# Tuning an antibody against a DUF2188 protein

The binder, an antibody Fv, covered a patch of strands, loops and a helix tip on a small DUF2188 domain-containing protein. That surface mixed charged side chains with aromatic rings and exposed backbone.

Target sequence: MSIDRIVFTVTRHEGQWAVEQDGRYFAHSREKEEAKAAANRHARAAQDEGRACQVRVLGEHGFLNG

Starting binder: VH: QVQLQQWGAGLLKPSETLSLTCAVYGVSLSNSIYYWIRQPPGKGLEWIGEIVANGDAYYNPSLKSRVTISVDTSKNQFSLKLSSVTAADTAVYYCARSDDDTSDSDDEAFDIWGQGTMVTVSS VL: DIQMTQSPSSLSASVGDRVTITCRASQSVSSYLNWYQQKPGKAPKLLIYAASSLQSGVPSRFSGSGSGTDFTLTISSLQPEDFATYYCQQSGSTPYTFGQGTKLEIK

Backbone model:
Amino acid sequence: MSIDRIVFTVTRHEGQWAVEQDGRYFAHSREKEEAKAAANRHARAAQDEGRACQVRVLGEHGFLNG
Amino acid sequence: QVQLQQWGAGLLKPSETLSLTCAVYGVSLSNSIYYWIRQPPGKGLEWIGEIVANGDAYYNPSLKSRVTISVDTSKNQFSLKLSSVTAADTAVYYCARSDDDTSDSDDEAFDIWGQGTMVTVSS
Amino acid sequence: DIQMTQSPSSLSASVGDRVTITCRASQSVSSYLNWYQQKPGKAPKLLIYAASSLQSGVPSRFSGSGSGTDFTLTISSLQPEDFATYYCQQSGSTPYTFGQGTKLEIK
């Protein structure tokens, strides 16, 4: 089940924000919002190709608006 | 309330390994970036490095060859090891965090600090 | 590494004075500049983040300004509890670095 879903995770890598997918890191940026935007662009591209995907963001996973 | 409490041995001989632990209360480790920072007596602050819950760590290049920062998510703790200590490593060591669970840009400001652990390396 | 230089290294002031402390970065840190207060025997306390944003629970007499390389912390009317050492810290680029500190003493 979960191995069919593409997961993009916005997290810290090498002192920057980056997008992680399957152990690979890309779109490194000082700005968290730039990494989030990159993750969303990749997720949208995958969805347009008919693939299930998910975006996770460090500190926002499981967080309810507070 | 989010709190950080730290512990570890405060007196070391040269060449030993410094080992400190920081426990996170009030929130899961997965919500933030965690740090170690040190301050030699009567001097300024030095950033040692950072870690997040997935184990990704990054270190100050000045210390990288001797530093390891680790997490234990089952205990909600993170730790510092500094090998081959000398008198120059005598300092108060702090754990800290930056809050990163909002939608706004982070500034990596250290909003919560542990109480500090004085580490003395005998000469 | 980005070097942070504070001025002055120490100063004496009286309760009620306006106090200004400056911090200069060796290269631009945009607005990624934080200020801390530290009293003897205690951990630093965050005052200002993002150059000018006041941390929750910090009195409004504290304010920060600047961007790029030049930053200022201002205490508009000094109180007895404000005598401490103040540090700036950049978070624009790792390794994060601190100024050398400014010790504020009672005159």

Nothing was tested in the lab; all structures and binding effects were computed. HC and LC mark the binder's heavy and light chains, each numbered sequentially, and unmarked residues belong to the target. Each round mutated the parent, the best design so far.

## Round 1

Glutamate went in place of LC Thr94, which had rested against Gly15. The binder was predicted to grip the target worse, so the parent stayed. No reliable pose emerged; the acid may have been unwelcome near Glu14.

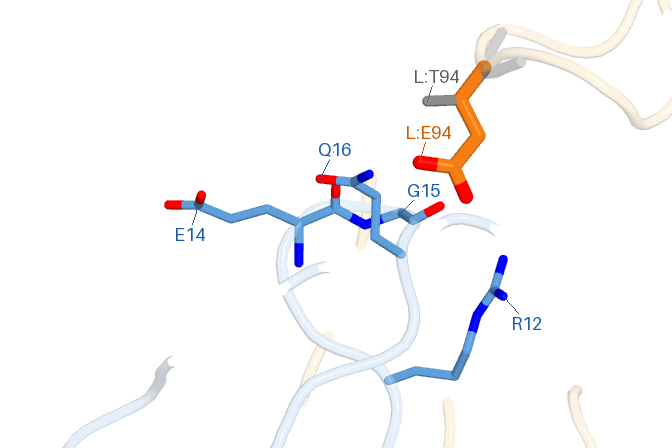
Glutamate at LC 94 (orange) and the old threonine (gray), overlaid on the parent's pose near target Glu14 and Gly15 (blue). Only one of the repeated predictions is pictured each time, with dashes for its possible hydrogen bonds; the text follows the consensus of the predictions, so the two can differ.

## Round 2

Threonine replaced HC Asn54, which had grazed Thr11, and arginine replaced HC Tyr58, which had lain against Glu14 and Gly15. Computationally, the pair bound far less favorably than the parent and was dropped. The pose became uncertain, and neither mutation could be blamed alone.

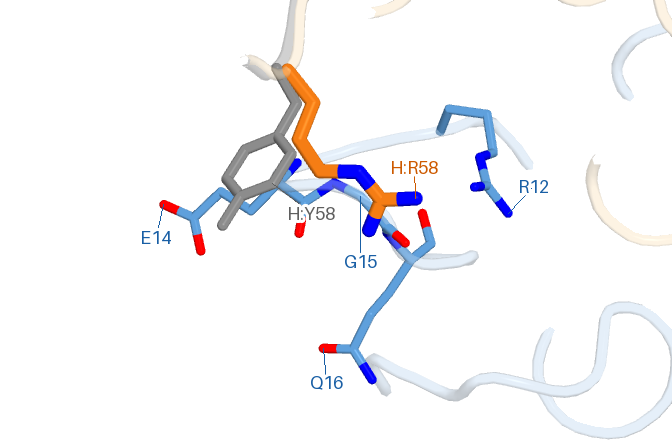
Arginine at HC 58, overlaid on the parent's pose by Glu14 and Gly15.

## Round 3

Tyrosine took the place of HC Glu50, a salt-bridge partner of Arg12. The predicted result was no net change in binding, and the parent stayed.

The tyrosine packed against Arg12 and Gly15, hydrogen-bonding to Arg12 and the Gly15 backbone. HC Asp106 gained a salt bridge to Arg30, while HC Asp100 lost its bridge to Lys32 and its packing there and on Trp17. Gains and losses apparently cancelled.

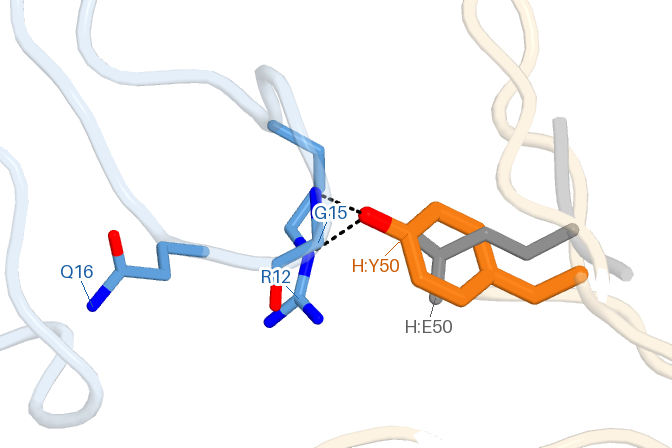
Tyrosine at HC 50 with Arg12 and Gly15.

## Round 4

Isoleucine went in place of HC Tyr58, the ring against Glu14 and Gly15. The model said this greatly weakened the interface, so tyrosine stayed. No dependable pose was found. A branched side chain probably could not mimic a flat ring lying across a glycine.

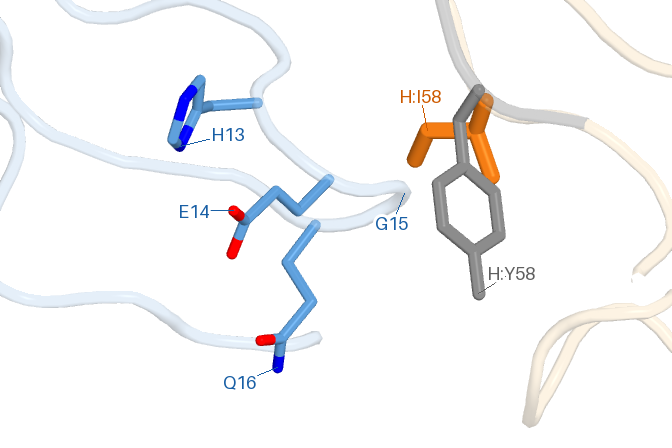
Isoleucine at HC 58, overlaid on the parent's pose by Glu14 and Gly15.

## Round 5

Serine replaced HC Asp101, which had made no lasting target contact. The binder was expected to bind more tightly and became the parent.

The serine only brushed Gly59. HC Asp100 lost its packing and salt bridge with Lys32, and HC Asp104 approached the like-charged Glu33, so the contacts did not explain the gain. Removing charge from the very acidic CDR-H3 loop may have helped.

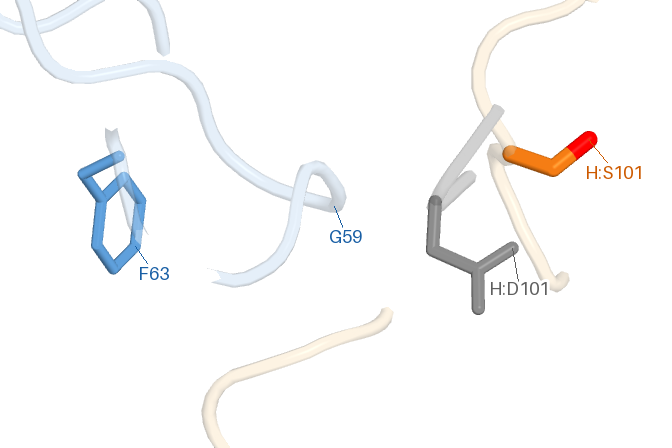
Serine at HC 101 with Gly59 and Phe63.

## Round 6

Glutamine went in place of the new HC Ser101, beside Gly59. The predicted grip was about the same, and serine stayed. Glutamine packed against Gly59, and HC Asp104 no longer sat close to Glu33. Being neutral seemed to matter more here than size.

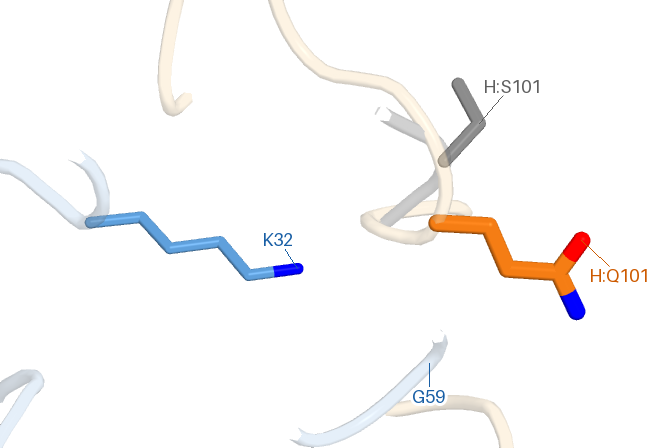
Glutamine at HC 101 with Lys32 and Gly59.

## Round 7

Phenylalanine replaced HC Tyr58, against Glu14 and Gly15, and aspartate replaced LC Ser91, whose backbone had hydrogen-bonded to Arg30. In the calculation, this variant compared very poorly with the parent and was set aside. It had no trustworthy pose. The lost hydroxyl, the added charge or both could have been responsible.

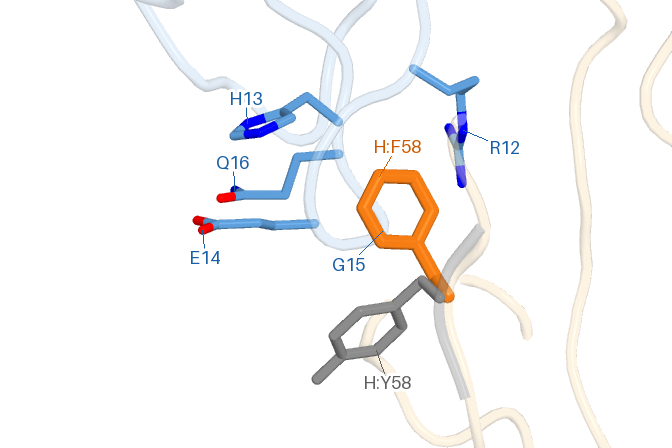
Phenylalanine at HC 58, overlaid on the parent's pose by Glu14 and Gly15.

## Round 8

Alanine took the place of HC Tyr58, the cover over Glu14 and Gly15. Severe impairment of binding was predicted, and tyrosine stayed. The model could not place the binder with confidence. As with isoleucine, the likely cost was the ring's broad contact with the loop.

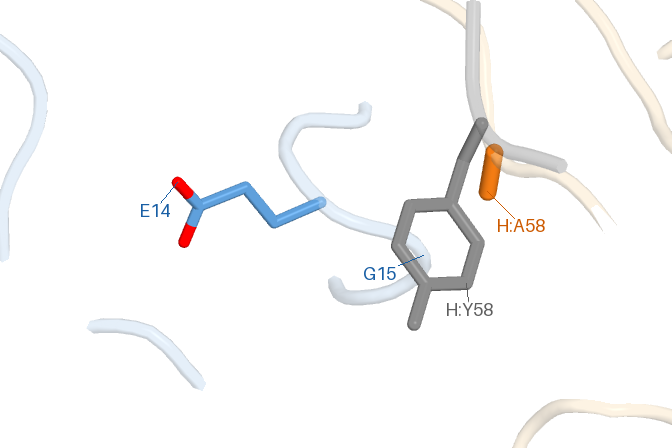
Alanine at HC 58, overlaid on the parent's pose by Glu14 and Gly15.

## Round 9

Lysine replaced HC Glu108, which had packed against Arg12 and formed salt bridges to it and Arg30. The model reported a much weaker interface, and the parent stayed. No clear pose remained. Reversing the charge presumably turned attraction to the arginines into repulsion.

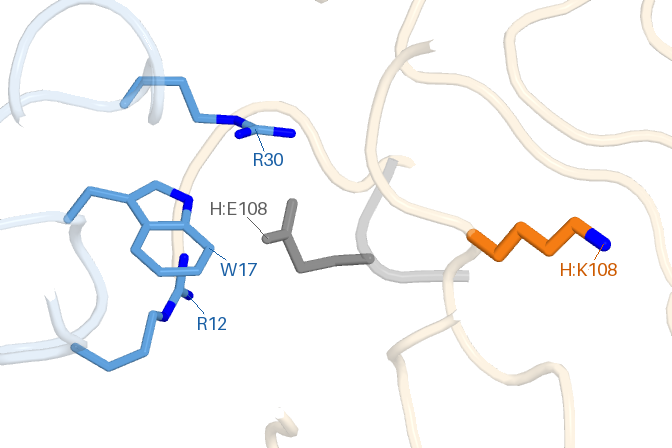
Lysine at HC 108, overlaid on the parent's pose by Arg12, Trp17 and Arg30.

## Round 10

Glycine replaced HC Ser101, which had skimmed Gly59, and glutamate replaced LC Tyr96, which had hydrogen-bonded to Arg12. The binder was expected to bind far less tightly, so neither was kept. Its placement was unresolved. Glycine may have loosened CDR-H3, or glutamate may have crowded the acids already around Arg12.

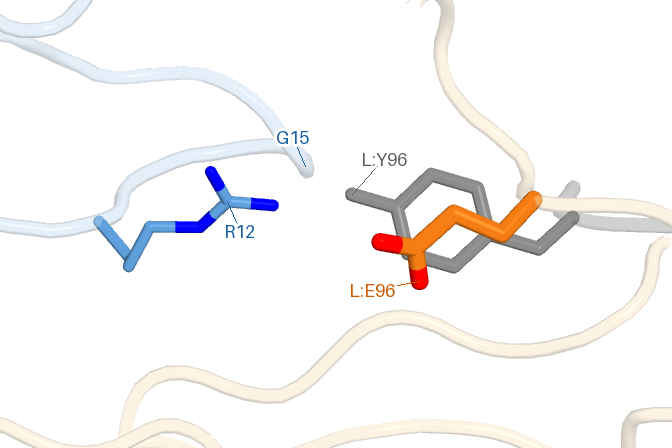
Glutamate at LC 96, overlaid on the parent's pose by Arg12 and Gly15.

## Round 11

Aspartate went in place of HC Glu108, the link between Arg12 and Arg30. The modelled grip was far worse, with no settled pose, and glutamate stayed. Aspartate kept the charge but was a carbon shorter, suggesting that this position needed reach as well as an acid.

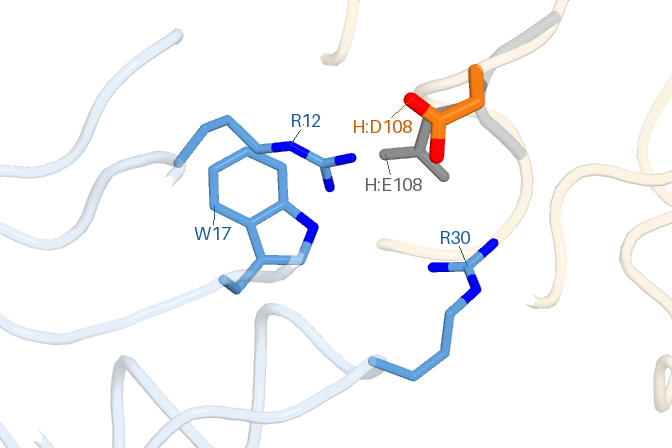
Aspartate at HC 108, overlaid on the parent's pose by Arg12, Trp17 and Arg30.

## Round 12

Glutamate replaced HC Asp56, which in this parent had leaned on His13. Computed binding was far less favorable, and the mutation was discarded. No convincing pose appeared. The longer acid may have fitted poorly against the strand, with Glu14 nearby.

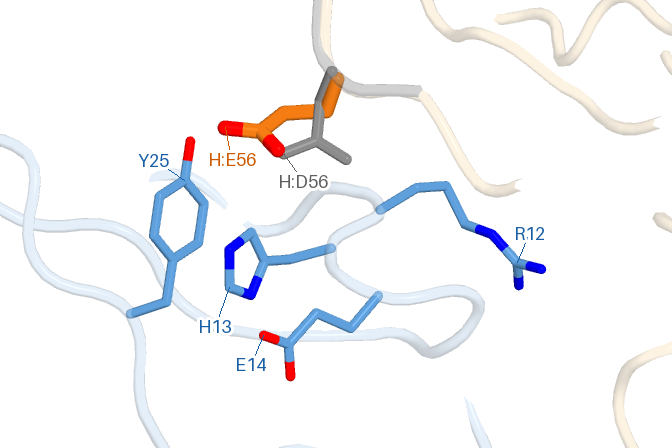
Glutamate at HC 56, overlaid on the parent's pose by His13, Glu14 and Tyr25.

## Round 13

Asparagine went in place of the same HC Asp56, against His13. A large enhancement of binding was predicted, and this design became the parent.

Asparagine hydrogen-bonded to Tyr25 and the backbone of Arg12. Its amide could donate a hydrogen bond, which neither charged acid could. The site apparently suited aspartate's length without its charge.

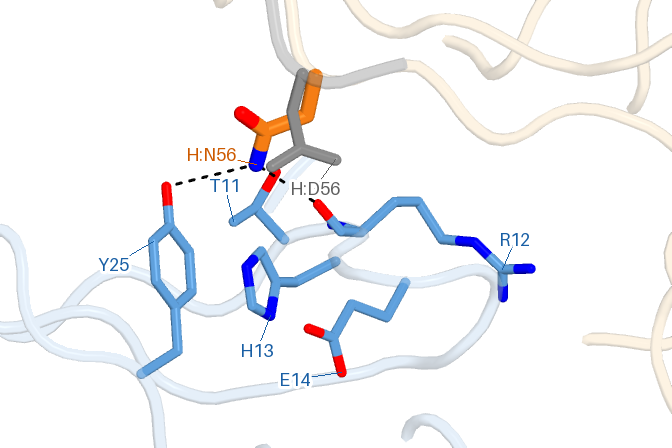
Asparagine at HC 56 with Arg12, His13 and Tyr25.

## Round 14

Aspartate replaced HC Asn31, lightly touching Leu58 and Gly59, and threonine replaced HC Asp107, lightly touching Arg30. The model said the pair strengthened the interface, and both were carried forward.

Those faint contacts persisted, HC Asp31 also grazed His61, and LC Tyr32 gained packing against Glu31. Shedding another CDR-H3 acid may have helped, but neither mutation was tried alone.

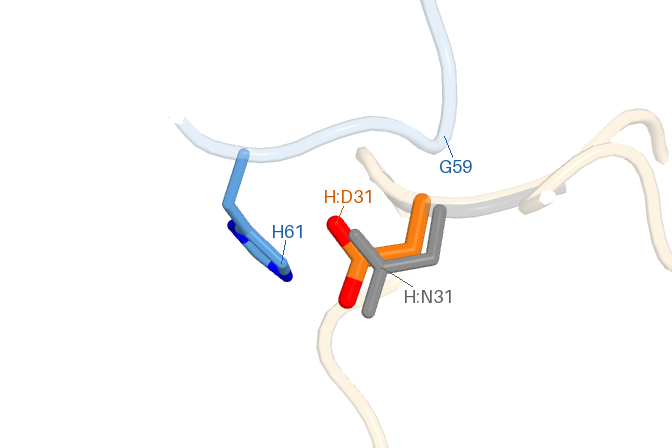
Aspartate at HC 31 with Gly59 and His61.

## Round 15

Tyrosine took the place of HC Ile33, which had nestled against Arg12 and Trp17. The binder was expected to bind much less tightly, and isoleucine stayed. The pose was no longer reliable, perhaps because the ring was too bulky for this space.

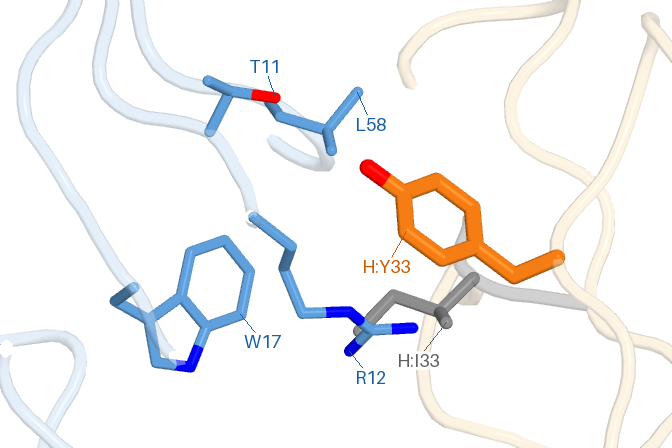
Tyrosine at HC 33, overlaid on the parent's pose by Arg12 and Trp17.

## Round 16

Valine replaced HC Ser32, at the edge of Leu58. The predicted grip was worse, so serine stayed.

Valine still only grazed Leu58. HC Asp31 gained a backbone-to-backbone hydrogen bond with Gly59, but HC Asp100 lost its Trp17 packing and its backbone hydrogen bond to Lys32. The branched side chain may have nudged the neighboring CDR-H3.

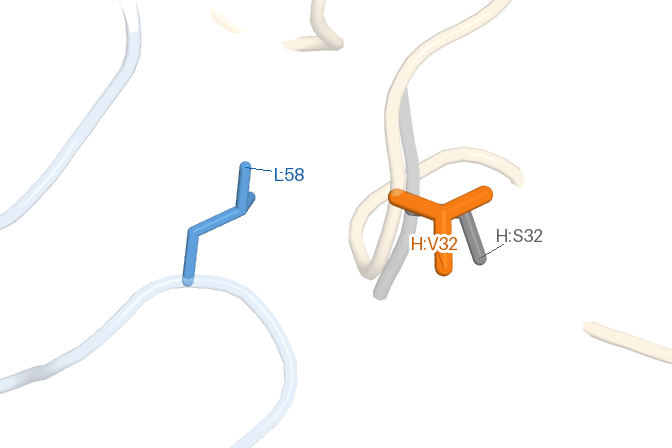
Valine at HC 32 with Leu58.

## Round 17

Leucine went in place of HC Val52, which had packed against Arg12 and Leu58. Computationally, it bound far less favorably than the parent and was dropped. No firm pose was found, hinting that this space could not take a longer side chain.

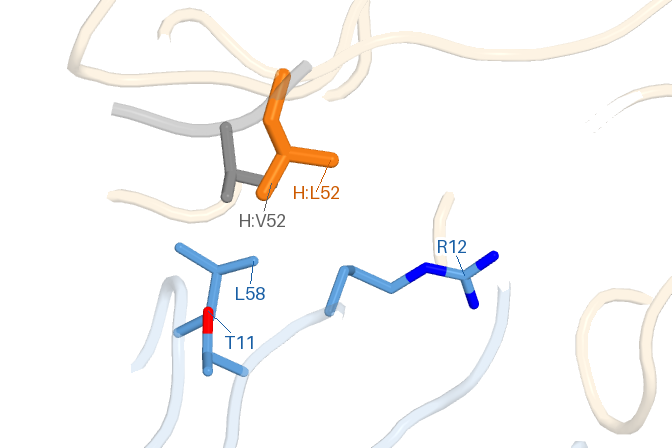
Leucine at HC 52, overlaid on the parent's pose by Arg12 and Leu58.

## The best design

The round 14 design finished best, carrying HC Asp31, Asn56, Ser101 and Thr107. It was predicted to bind far better than the start, with a confidently modelled interface.

Final sequence: VH: QVQLQQWGAGLLKPSETLSLTCAVYGVSLSDSIYYWIRQPPGKGLEWIGEIVANGNAYYNPSLKSRVTISVDTSKNQFSLKLSSVTAADTAVYYCARSDDSTSDSDTEAFDIWGQGTMVTVSS VL: DIQMTQSPSSLSASVGDRVTITCRASQSVSSYLNWYQQKPGKAPKLLIYAASSLQSGVPSRFSGSGSGTDFTLTISSLQPEDFATYYCQQSGSTPYTFGQGTKLEIK

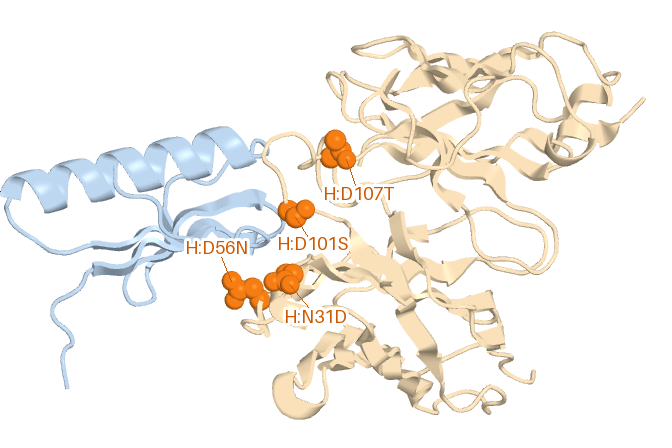
The final complex, with the target pale blue, the binder pale orange and the mutated side chains as orange spheres.

## What this target wants

The predictions favored an interface built around Arg12 and Arg30. HC Glu108 bridged both and appeared to need its length and charge. HC Glu50 and LC Tyr96 also engaged Arg12, though tyrosine served comparably at HC 50. LC Tyr32 and the LC Ser91 backbone met Arg30.

Around that center, the model preferred compact hydrophobic residues at HC 33 and 52, tyrosine at HC 58 against Glu14 and Gly15, and a short neutral amide at HC 56 for Tyr25 and the Arg12 backbone. A neutral polar residue suited HC 101.

The predictions argued against extra bulk at HC 32, 33 and 52, losing the HC 58 ring, shortening or reversing the HC 108 acid, and placing acids at HC 56 or LC 94.